Scientist: A tryptophan, a row of tyrosines and patches of positive charge mark this helical site on PSF1, a protein of the GINS DNA replication complex from ants.

The target sequence is: MFGKEAIKLATELDMYEDIRPFNEQVMRQVFEEMQTLYEANLVDSNAIQNEGNNELLPSVHFRHTALLRNKRCVLTYLYHRIRRLRQMRWELGSILPTEITANLLNAEVQWFQNYNKSLATYMRSIGDDHGLNLTVNMSPPKTLYVESFL

The starting minibinder, 70 residues long, is: DDDDIDELLDEDLSDFDDEDLAAVLREAMKRLGKNSKSARNLFRFIMAPDDDDDDEDDEEIINHYLKQAQ

Folding the sequences together gives this model.
């Protein structure tokens, strides 16, 4: 039965509010399963085209559907981890605790740092464009990225 | 439970640029030893737009794999 490992990624998101260590074990199994399915479909698709082995069509279709399901699980997992980091910017500020950073991929840490830079640039642009004084700089901007763009 | 998982899997993922997700996916595949030609095909498959899982007929599916075998 395909997709059992990929569902574990989505289950982890549903069970935990906080970001967990990147799930290397399950992700490895998902990639290996997907790679096997994809390579089988490459072989069988060539056989169908070059040899007329149309009896292979149901197997190719089945594996393709399983691949799409697994792909969705992987993307949903990665997406929600980054979404959680965006939320943490507003809950914890621009510096993540070491415990959280230890749970992340380098690309996720880099994304968070770039998000911080973009937010700082946006907030300065709002201040400069509106002629803001010191009082405005001491209060939260009404158009915070997280609140106004979502 | 199962309804919560189905909702998660149906969510619109357009909040982030594809390039942000691609960077994370690329690192994940690299850390897991996935740098072969087949890994590159898989990376492209995962990052390709996928709005409707059941829209493709058999000819479209076969053509997808024939293109990637090149």
């Amino acid at each position: 039965m395909f997709g059992k490992e990929a569902i574990k990624l989505a289950t982890e998101l549903d069970m935990y509010e906080d970001i967990r260590p990147f799930n290397e074990q399950v992700m490895r199994q998902v990639f290996e399963e997907m790679q096997t399915l994809y390579e089988a479909n490459l072989v069988d698709s060539n056989a169908i085209q070059n040899e007329g082995n149309n009896e292979l069509l149901p197997s190719v279709h089945f594996r393709h559907t399983a691949l799409l399901r697994n792909k969705r699980c992987v993307l949903t997992y990665l997406y929600h981890r980054i979404r959680r980091l965006r939320q943490m910017r507003w809950e914890l500020g621009s510096i993540l605790p070491t415990e959280i950073t230890a749970n992340l991929l380098n690309a996720e840490v880099q994304w968070f740092q770039n998000y911080n830079k973009s937010l700082a640039t946006y907030m300065r642009s709002i201040g400069d464009d509106h002629g803001l004084n010191l009082t405005v700089n001491m209060s939260p901007p009404k158009t915070l990225y997280v609140e106004s763009f979502l | 439970d199962d309804d919560d998982i189905d909702e998660l899997l149906d969510e619109d993922l357009s909040d982030f640029d594809d390039e942000d997700l691609a960077a994370v996916l690329r690192e994940a595949m690299k850390r897991l030893g996935k740098n072969s030609k087949s890994a590159r095909n898989l990376f492209r498959f995962i990052m390709a737009p996928d709005d409707d899982d059941d829209d493709e007929d058999d000819e479209e599916i076969i053509n997808h794999y024939l293109k990637q075998a090149q």

Colleague: The structures and binding outcomes here all come from computation, with nothing measured. The binder's first helix lies near target Arg72, the following loop reaches target Tyr79 and Trp111, the middle helices cover target Phe31 and Met34, and the last runs past target Tyr38 and His64. Each mutant alters the binder and is compared with the best design so far, which it replaces only if it improves on it.

Scientist: Say whether Glu27Asp with Lys34Phe raises predicted binding.

Colleague: It does, so both carry forward. In the binder's second helix, Asp27 keeps the hydrogen bonds to the backbone of target Asn106 and Ala107. In the next loop, Phe34 trades a salt bridge to target Glu32 and a hydrogen bond to Gln35 for packing against both, plus target Arg28 and Phe31. Covering that aromatic ring and the neighbouring side-chain stems plausibly helps, though neither mutation is isolated.

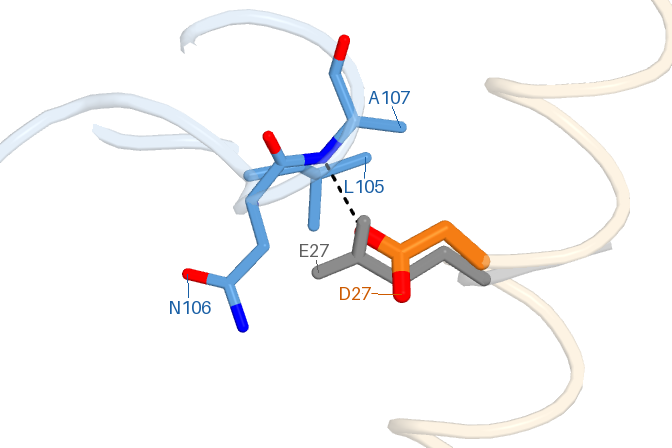
Glu27Asp beside target Leu105, Asn106 and Ala107, with the old side chain gray, the new one orange and target residues blue. Each close-up shows one of several predicted models, with close polar atoms joined by dashes; some don't hold up in repeat predictions, and the text doesn't count them.

Scientist: Are Glu11Met, Leu21Tyr, Leu42Phe and Tyr65Arg good or bad news?

Colleague: Bad news: predicted binding suffers badly. Binder Arg65 has no stable contact, whereas the tyrosine lay among target Tyr38, Asn41, Leu42 and His64. Met11 loses the salt bridge to target Arg83, and Tyr21 loses target Leu78. Binder Phe42 still meets target Phe31 and Met34, but might be too bulky. The blame can't be assigned to any one.

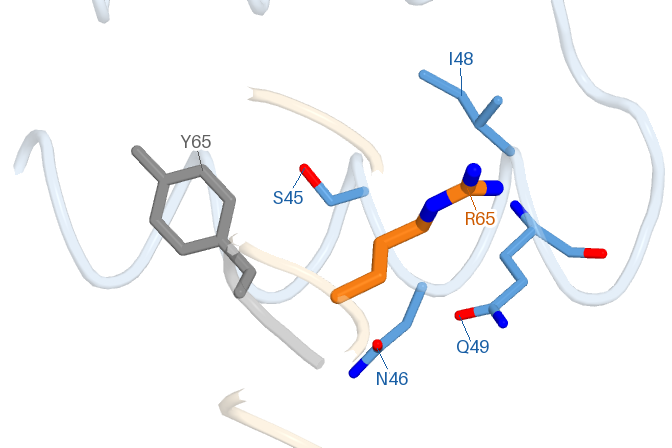
Tyr65Arg, with the old binder laid onto the new pose, near target Ser45, Asn46, Ile48 and Gln49.

Scientist: How would you classify binding with Phe16Asn, Leu21Asn, Ile61Ala and Ile62Val?

Colleague: Decreased, in the prediction. Binder Asn16 gives up the phenylalanine's contacts around target Tyr79 and Trp111, while Asn21 loses target Leu78 and only grazes Tyr79. Polar amides probably suit this greasy surface poorly. In the binder's last helix, Ala61 and Val62 keep their partners, though with less bulk to bury.

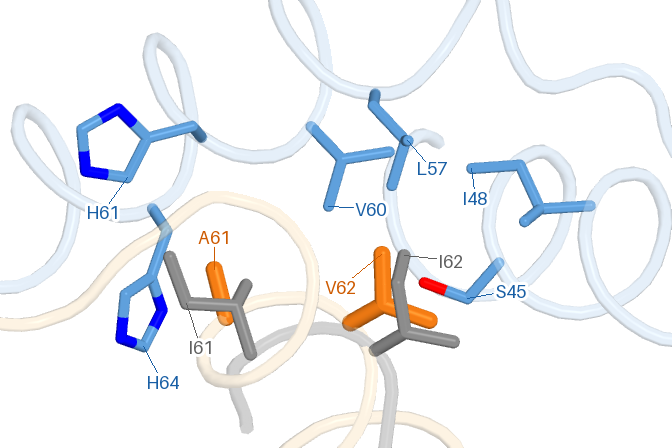
Ile62Val and Ile61Ala with target Ser45, Leu57, Val60, His61 and His64.

Scientist: What is the impact of Leu13Ile and Ile46Leu?

Colleague: Predicted strength is essentially unaffected. Binder Ile13 loses target Arg72 but keeps Leu75 and Tyr79. Binder Leu46 stays on target Met34, exchanging Leu75 for Lys71 and Val74. Both spots seem to accept either branching pattern.

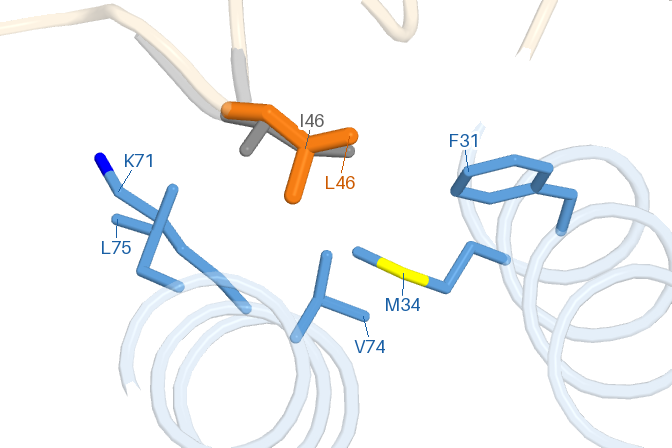
Ile46Leu among target Phe31, Met34, Lys71, Val74 and Leu75.

Scientist: Your verdict on Ser38Leu with Asp58Gln: help, hindrance or neither?

Colleague: Neither, as modelled. In the binder's third helix, Leu38 replaces a hydrogen bond to target Gln35 with packing on target Gln35, Tyr38 and Glu39. Binder Gln58 stays against target Leu57 but loses the bond to His61. The changes may offset each other, or both may matter little.

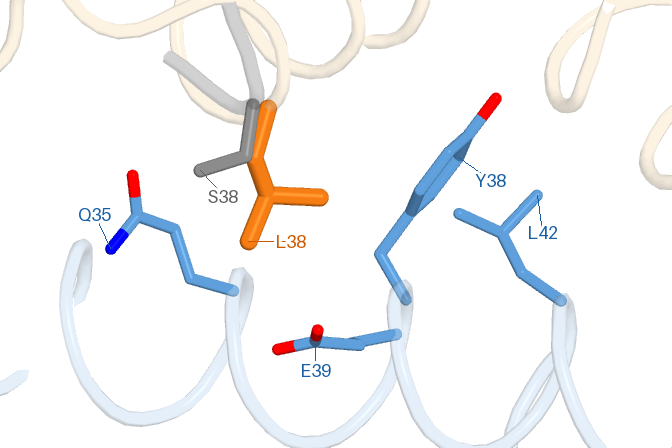
Ser38Leu beside target Gln35, Tyr38, Glu39 and Leu42.

Scientist: Do Phe16Gln, Phe45Trp, Tyr65His and Leu66Ile raise binding?

Colleague: They don't; predicted binding is about flat. Binder Trp45 still packs on target Tyr38, Leu67, Leu68 and Lys71, His65 keeps a ring against target Tyr38 and His64, and Ile66 keeps the leucine's partners. Binder Gln16 leaves the Trp111 patch for target Tyr145. That suggests Phe16 is dispensable, and shifts suspicion for the asparagine mutant's decline toward binder position 21.

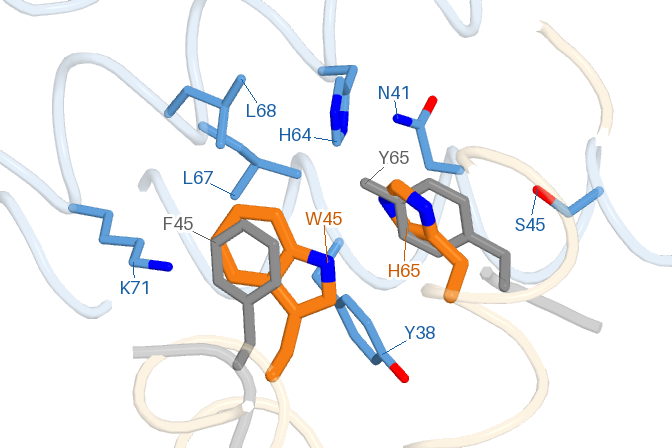
Tyr65His and Phe45Trp with target Tyr38, Asn41, His64, Leu67, Leu68 and Lys71.

Scientist: Is Glu56Met with Leu66Ile good or bad news?

Colleague: Neutral news, by the prediction. In the binder's last loop, Met56 only brushes target His64, where glutamate made a hydrogen bond. Binder Ile66 holds target Ser45 and Gln49 but loses Asn46. That loop bond apparently contributes little.

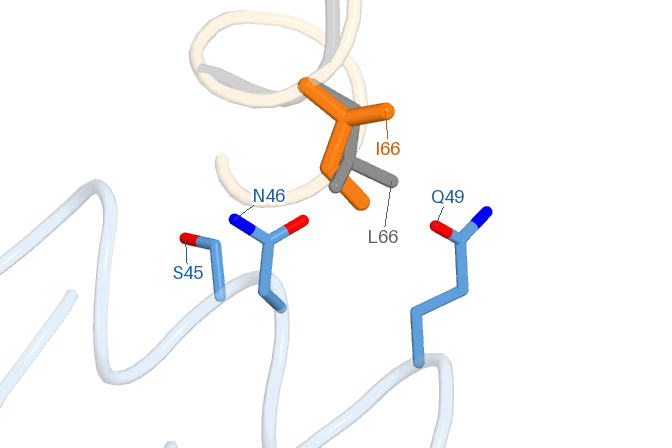
Leu66Ile against target Ser45, Asn46 and Gln49.

Scientist: Classify the effect of Leu13Phe, Phe16Leu, Ser38Tyr and Asp58Thr.

Colleague: Computed binding is roughly unchanged. Binder Phe13 adds target Thr76, while the smaller Leu16 keeps target Tyr79, Ile82 and Trp111 but loses Arg83 and Arg86. The binder's new Tyr38 and Thr58 give up hydrogen bonds to target Gln35 and His61, respectively. The first loop seems tolerant of redistributed hydrophobic bulk.

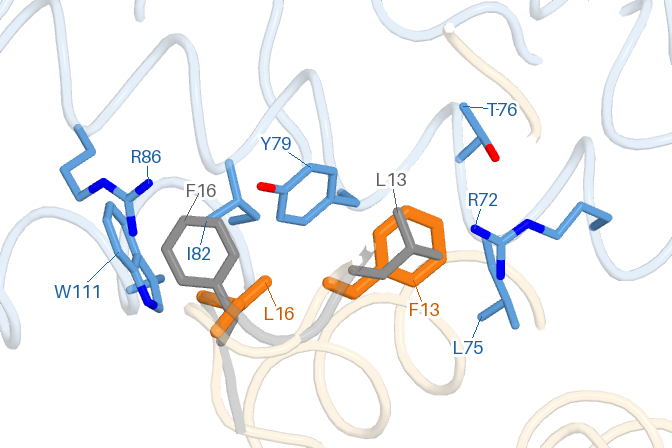
Phe16Leu and Leu13Phe with target Arg72, Leu75, Thr76, Tyr79, Ile82 and Trp111.

Scientist: What do Asp15Ala and Asp27Tyr do to binding strength?

Colleague: It is predicted to stay about level. Binder Ala15 loses the salt bridge to target Arg86 and the hydrogen bond to Tyr79. Binder Tyr27 replaces aspartate's backbone bonds with packing along target Leu105 to Ala107 and a bond to Asn106. Neither acid appears essential, though the new packing could mask a loss.

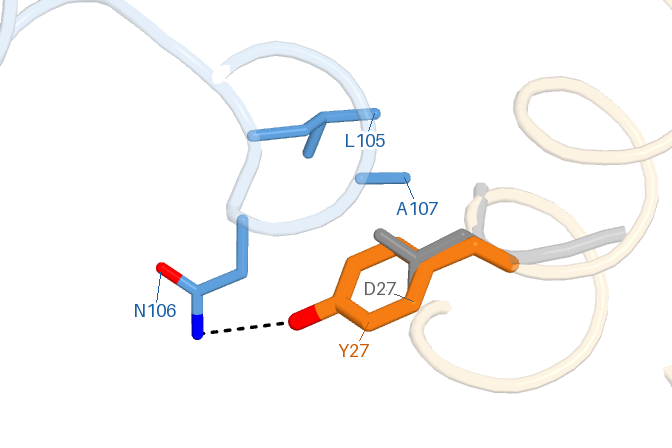
Asp27Tyr beside target Leu105, Asn106 and Ala107.

Scientist: Would you call Asp4Glu with Asp58Asn a help, a hindrance or neither?

Colleague: Neither, in the models. Binder Glu4 leaves a negative charge near target Asp14, so any repulsion presumably persists. Binder Asn58 keeps target Leu57 without bonding to His61, a loss that glutamine and threonine also tolerated.

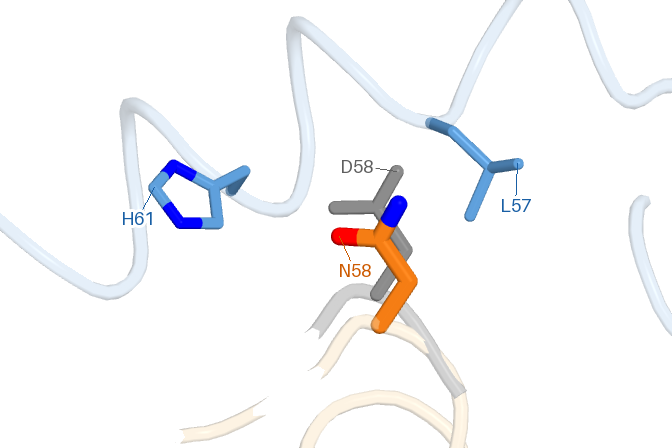
Asp58Asn near target Leu57 and His61.

Scientist: Say whether Leu8Phe with Phe45Gln raises binding.

Colleague: It doesn't; it lowers predicted binding. Binder Gln45 keeps target Tyr38 and the backbone bond to Lys71, but loses packing on target Met34, Leu67, Leu68 and Lys71. Since tryptophan was tolerated, this hollow probably wants a large hydrophobic ring. Binder Phe8 also moves from target Asp14 and His80 to Ala10, Leu13, Cys73 and Thr76, so it may share responsibility.

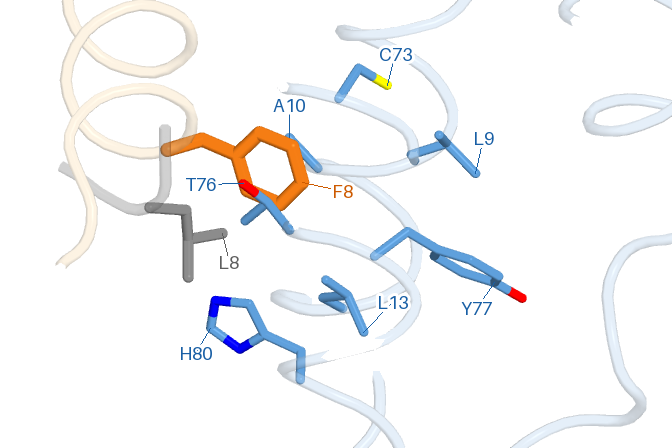
Leu8Phe with target Ala10, Leu13, Cys73, Thr76 and His80.

Scientist: What's the news on Ile46Val with Ala48Thr?

Colleague: Neutral: expected binding hardly moves. The shorter binder Val46 keeps target Leu75 but no longer reaches Met34. Binder Thr48 retains the backbone hydrogen bond to target Lys71, which needs no particular side chain.

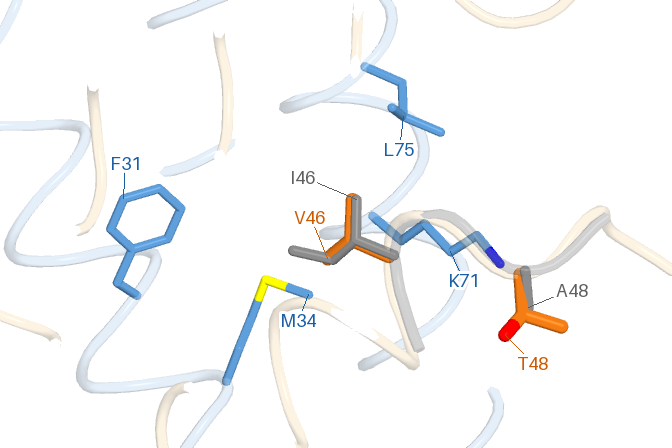
Ile46Val and Ala48Thr near target Phe31, Met34, Lys71 and Leu75.

Scientist: With Glu11Asp and Glu56Met, is binding increased, decreased or unchanged?

Colleague: About unchanged, as computed. Though shorter, binder Asp11 preserves the backbone bond to target Arg72, the hydrogen bond to His80 and the salt bridge to Arg83. Binder Met56 again forfeits the bond to target His64 at no evident cost.

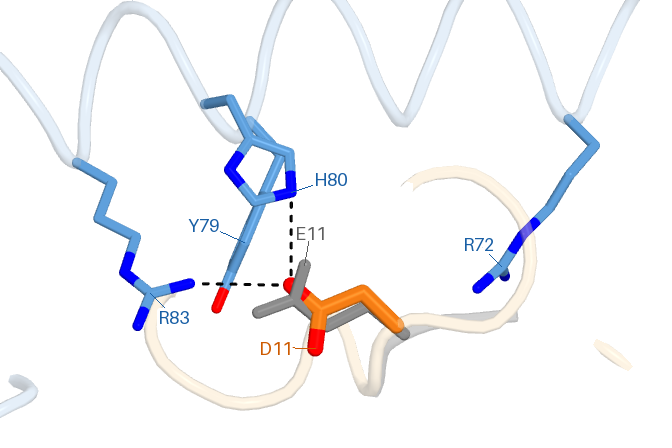
Glu11Asp with target Arg72, Tyr79, His80 and Arg83.

Scientist: Identify the impact of Leu9Phe, Glu11Ala, Asp27Glu and Leu42Val.

Colleague: Modelled strength is much the same. Binder Phe9 keeps only its packing on target Arg72, Ala11 has no lasting contact, and Val42 trades target Phe31 for Gln35 while holding Met34. The contacts don't explain why these losses cost so little. Binder Glu27 regains target Leu105, and this tolerated reversal hints that Phe34 supplied the earlier gain.

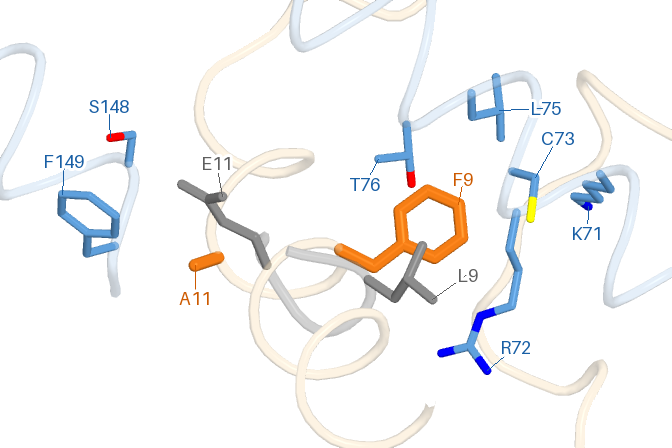
Leu9Phe and Glu11Ala, with the old binder laid onto the new pose, near target Arg72, Cys73, Leu75 and Thr76.

Scientist: Your verdict on Asp1Met, Asp10Asn, Leu66Ile and Gln68Ile?

Colleague: A predicted help, and all four join the best design so far. Binder Ile68 packs on target Tyr38, which glutamine had only skimmed, and binder Asn63 gains a hydrogen bond to target Gln49. Ile66 keeps its partners and has appeared in neutral mutants. Met1 and Asn10 make little or no contact, but remove charge from a very acidic binder. Covering the tyrosine ring is a plausible cause, though nothing isolates it.

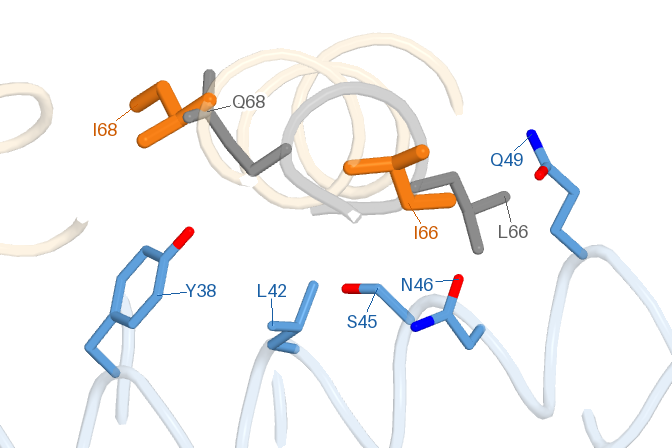
Leu66Ile and Gln68Ile with target Tyr38, Leu42, Ser45, Asn46 and Gln49.

Scientist: Does Leu8Ile with Val24Leu raise binding?

Colleague: It doesn't; the prediction is about flat. Binder Ile8 stays by target Asp14 and exchanges His80 for target Leu13. Binder Leu24 touches the same target residues as valine, Leu78, Ile82, Ala107 and Glu108, so its extra carbon seems to fit without adding much.

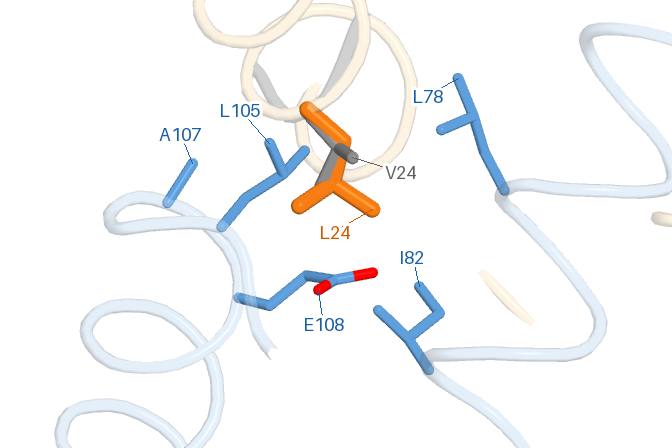
Val24Leu among target Leu78, Ile82, Leu105, Ala107 and Glu108.

Scientist: Are Val24Ala, Phe34Leu, Asn41Arg and Leu42Phe good or bad news?

Colleague: Bad news: predicted binding falls sharply. Binder Ala24 retains only target Leu78, and Leu34 only target Phe31. Binder Arg41 adds a salt bridge to target Glu39 without rescuing the mutant. Binder Phe42 adds target Gln35, yet it appears in both steep declines while valine was tolerated. Crowding there and lost packing elsewhere are both plausible.

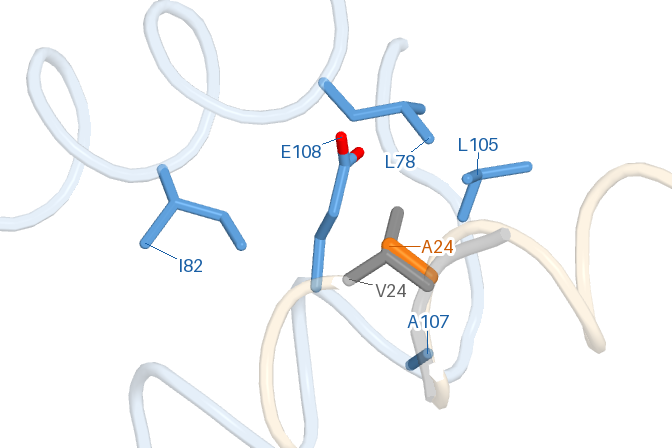
Val24Ala near target Leu78, Ile82, Leu105, Ala107 and Glu108.

Scientist: Which design is best overall?

Colleague: The one carrying Asp1Met, Asp10Asn, Glu27Asp, Lys34Phe, Leu66Ile and Gln68Ile. It has a confidently modelled interface and is predicted to bind better than the start.

Its sequence is: MDDDIDELLNEDLSDFDDEDLAAVLRDAMKRLGFNSKSARNLFRFIMAPDDDDDDEDDEEIINHYIKIAQ

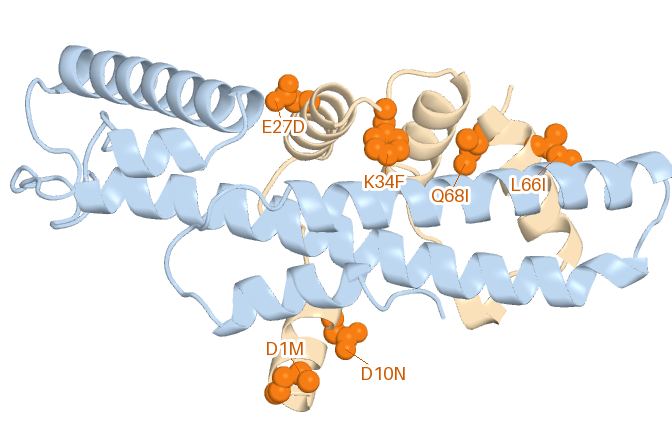
The whole final complex, with the target pale blue, the binder pale orange and side chains that differ from the start as orange spheres.

Scientist: So what does this target want from a binder?

Colleague: The predictions favor hydrophobic coverage, with the caution that mutations always came in groups. On the binder, that means phenylalanine at 34 over target Phe31, a large aromatic at 45 beside target Leu67 and Lys71, and tyrosine or histidine at 65 between target Tyr38 and His64. They favor leucine at 21 and valine or leucine at 24 against target Leu78, modest aliphatic side chains at 42 and 46 near target Met34, and possibly isoleucine at 68 on target Tyr38.

Binder positions 11, 15, 16, 27, 38, 56 and 58 look permissive, even where a hydrogen bond or salt bridge disappears. The predictions argue against phenylalanine at 42, asparagine or tyrosine at 21, alanine at 24, leucine at 34, and giving up the rings at 45 or 65.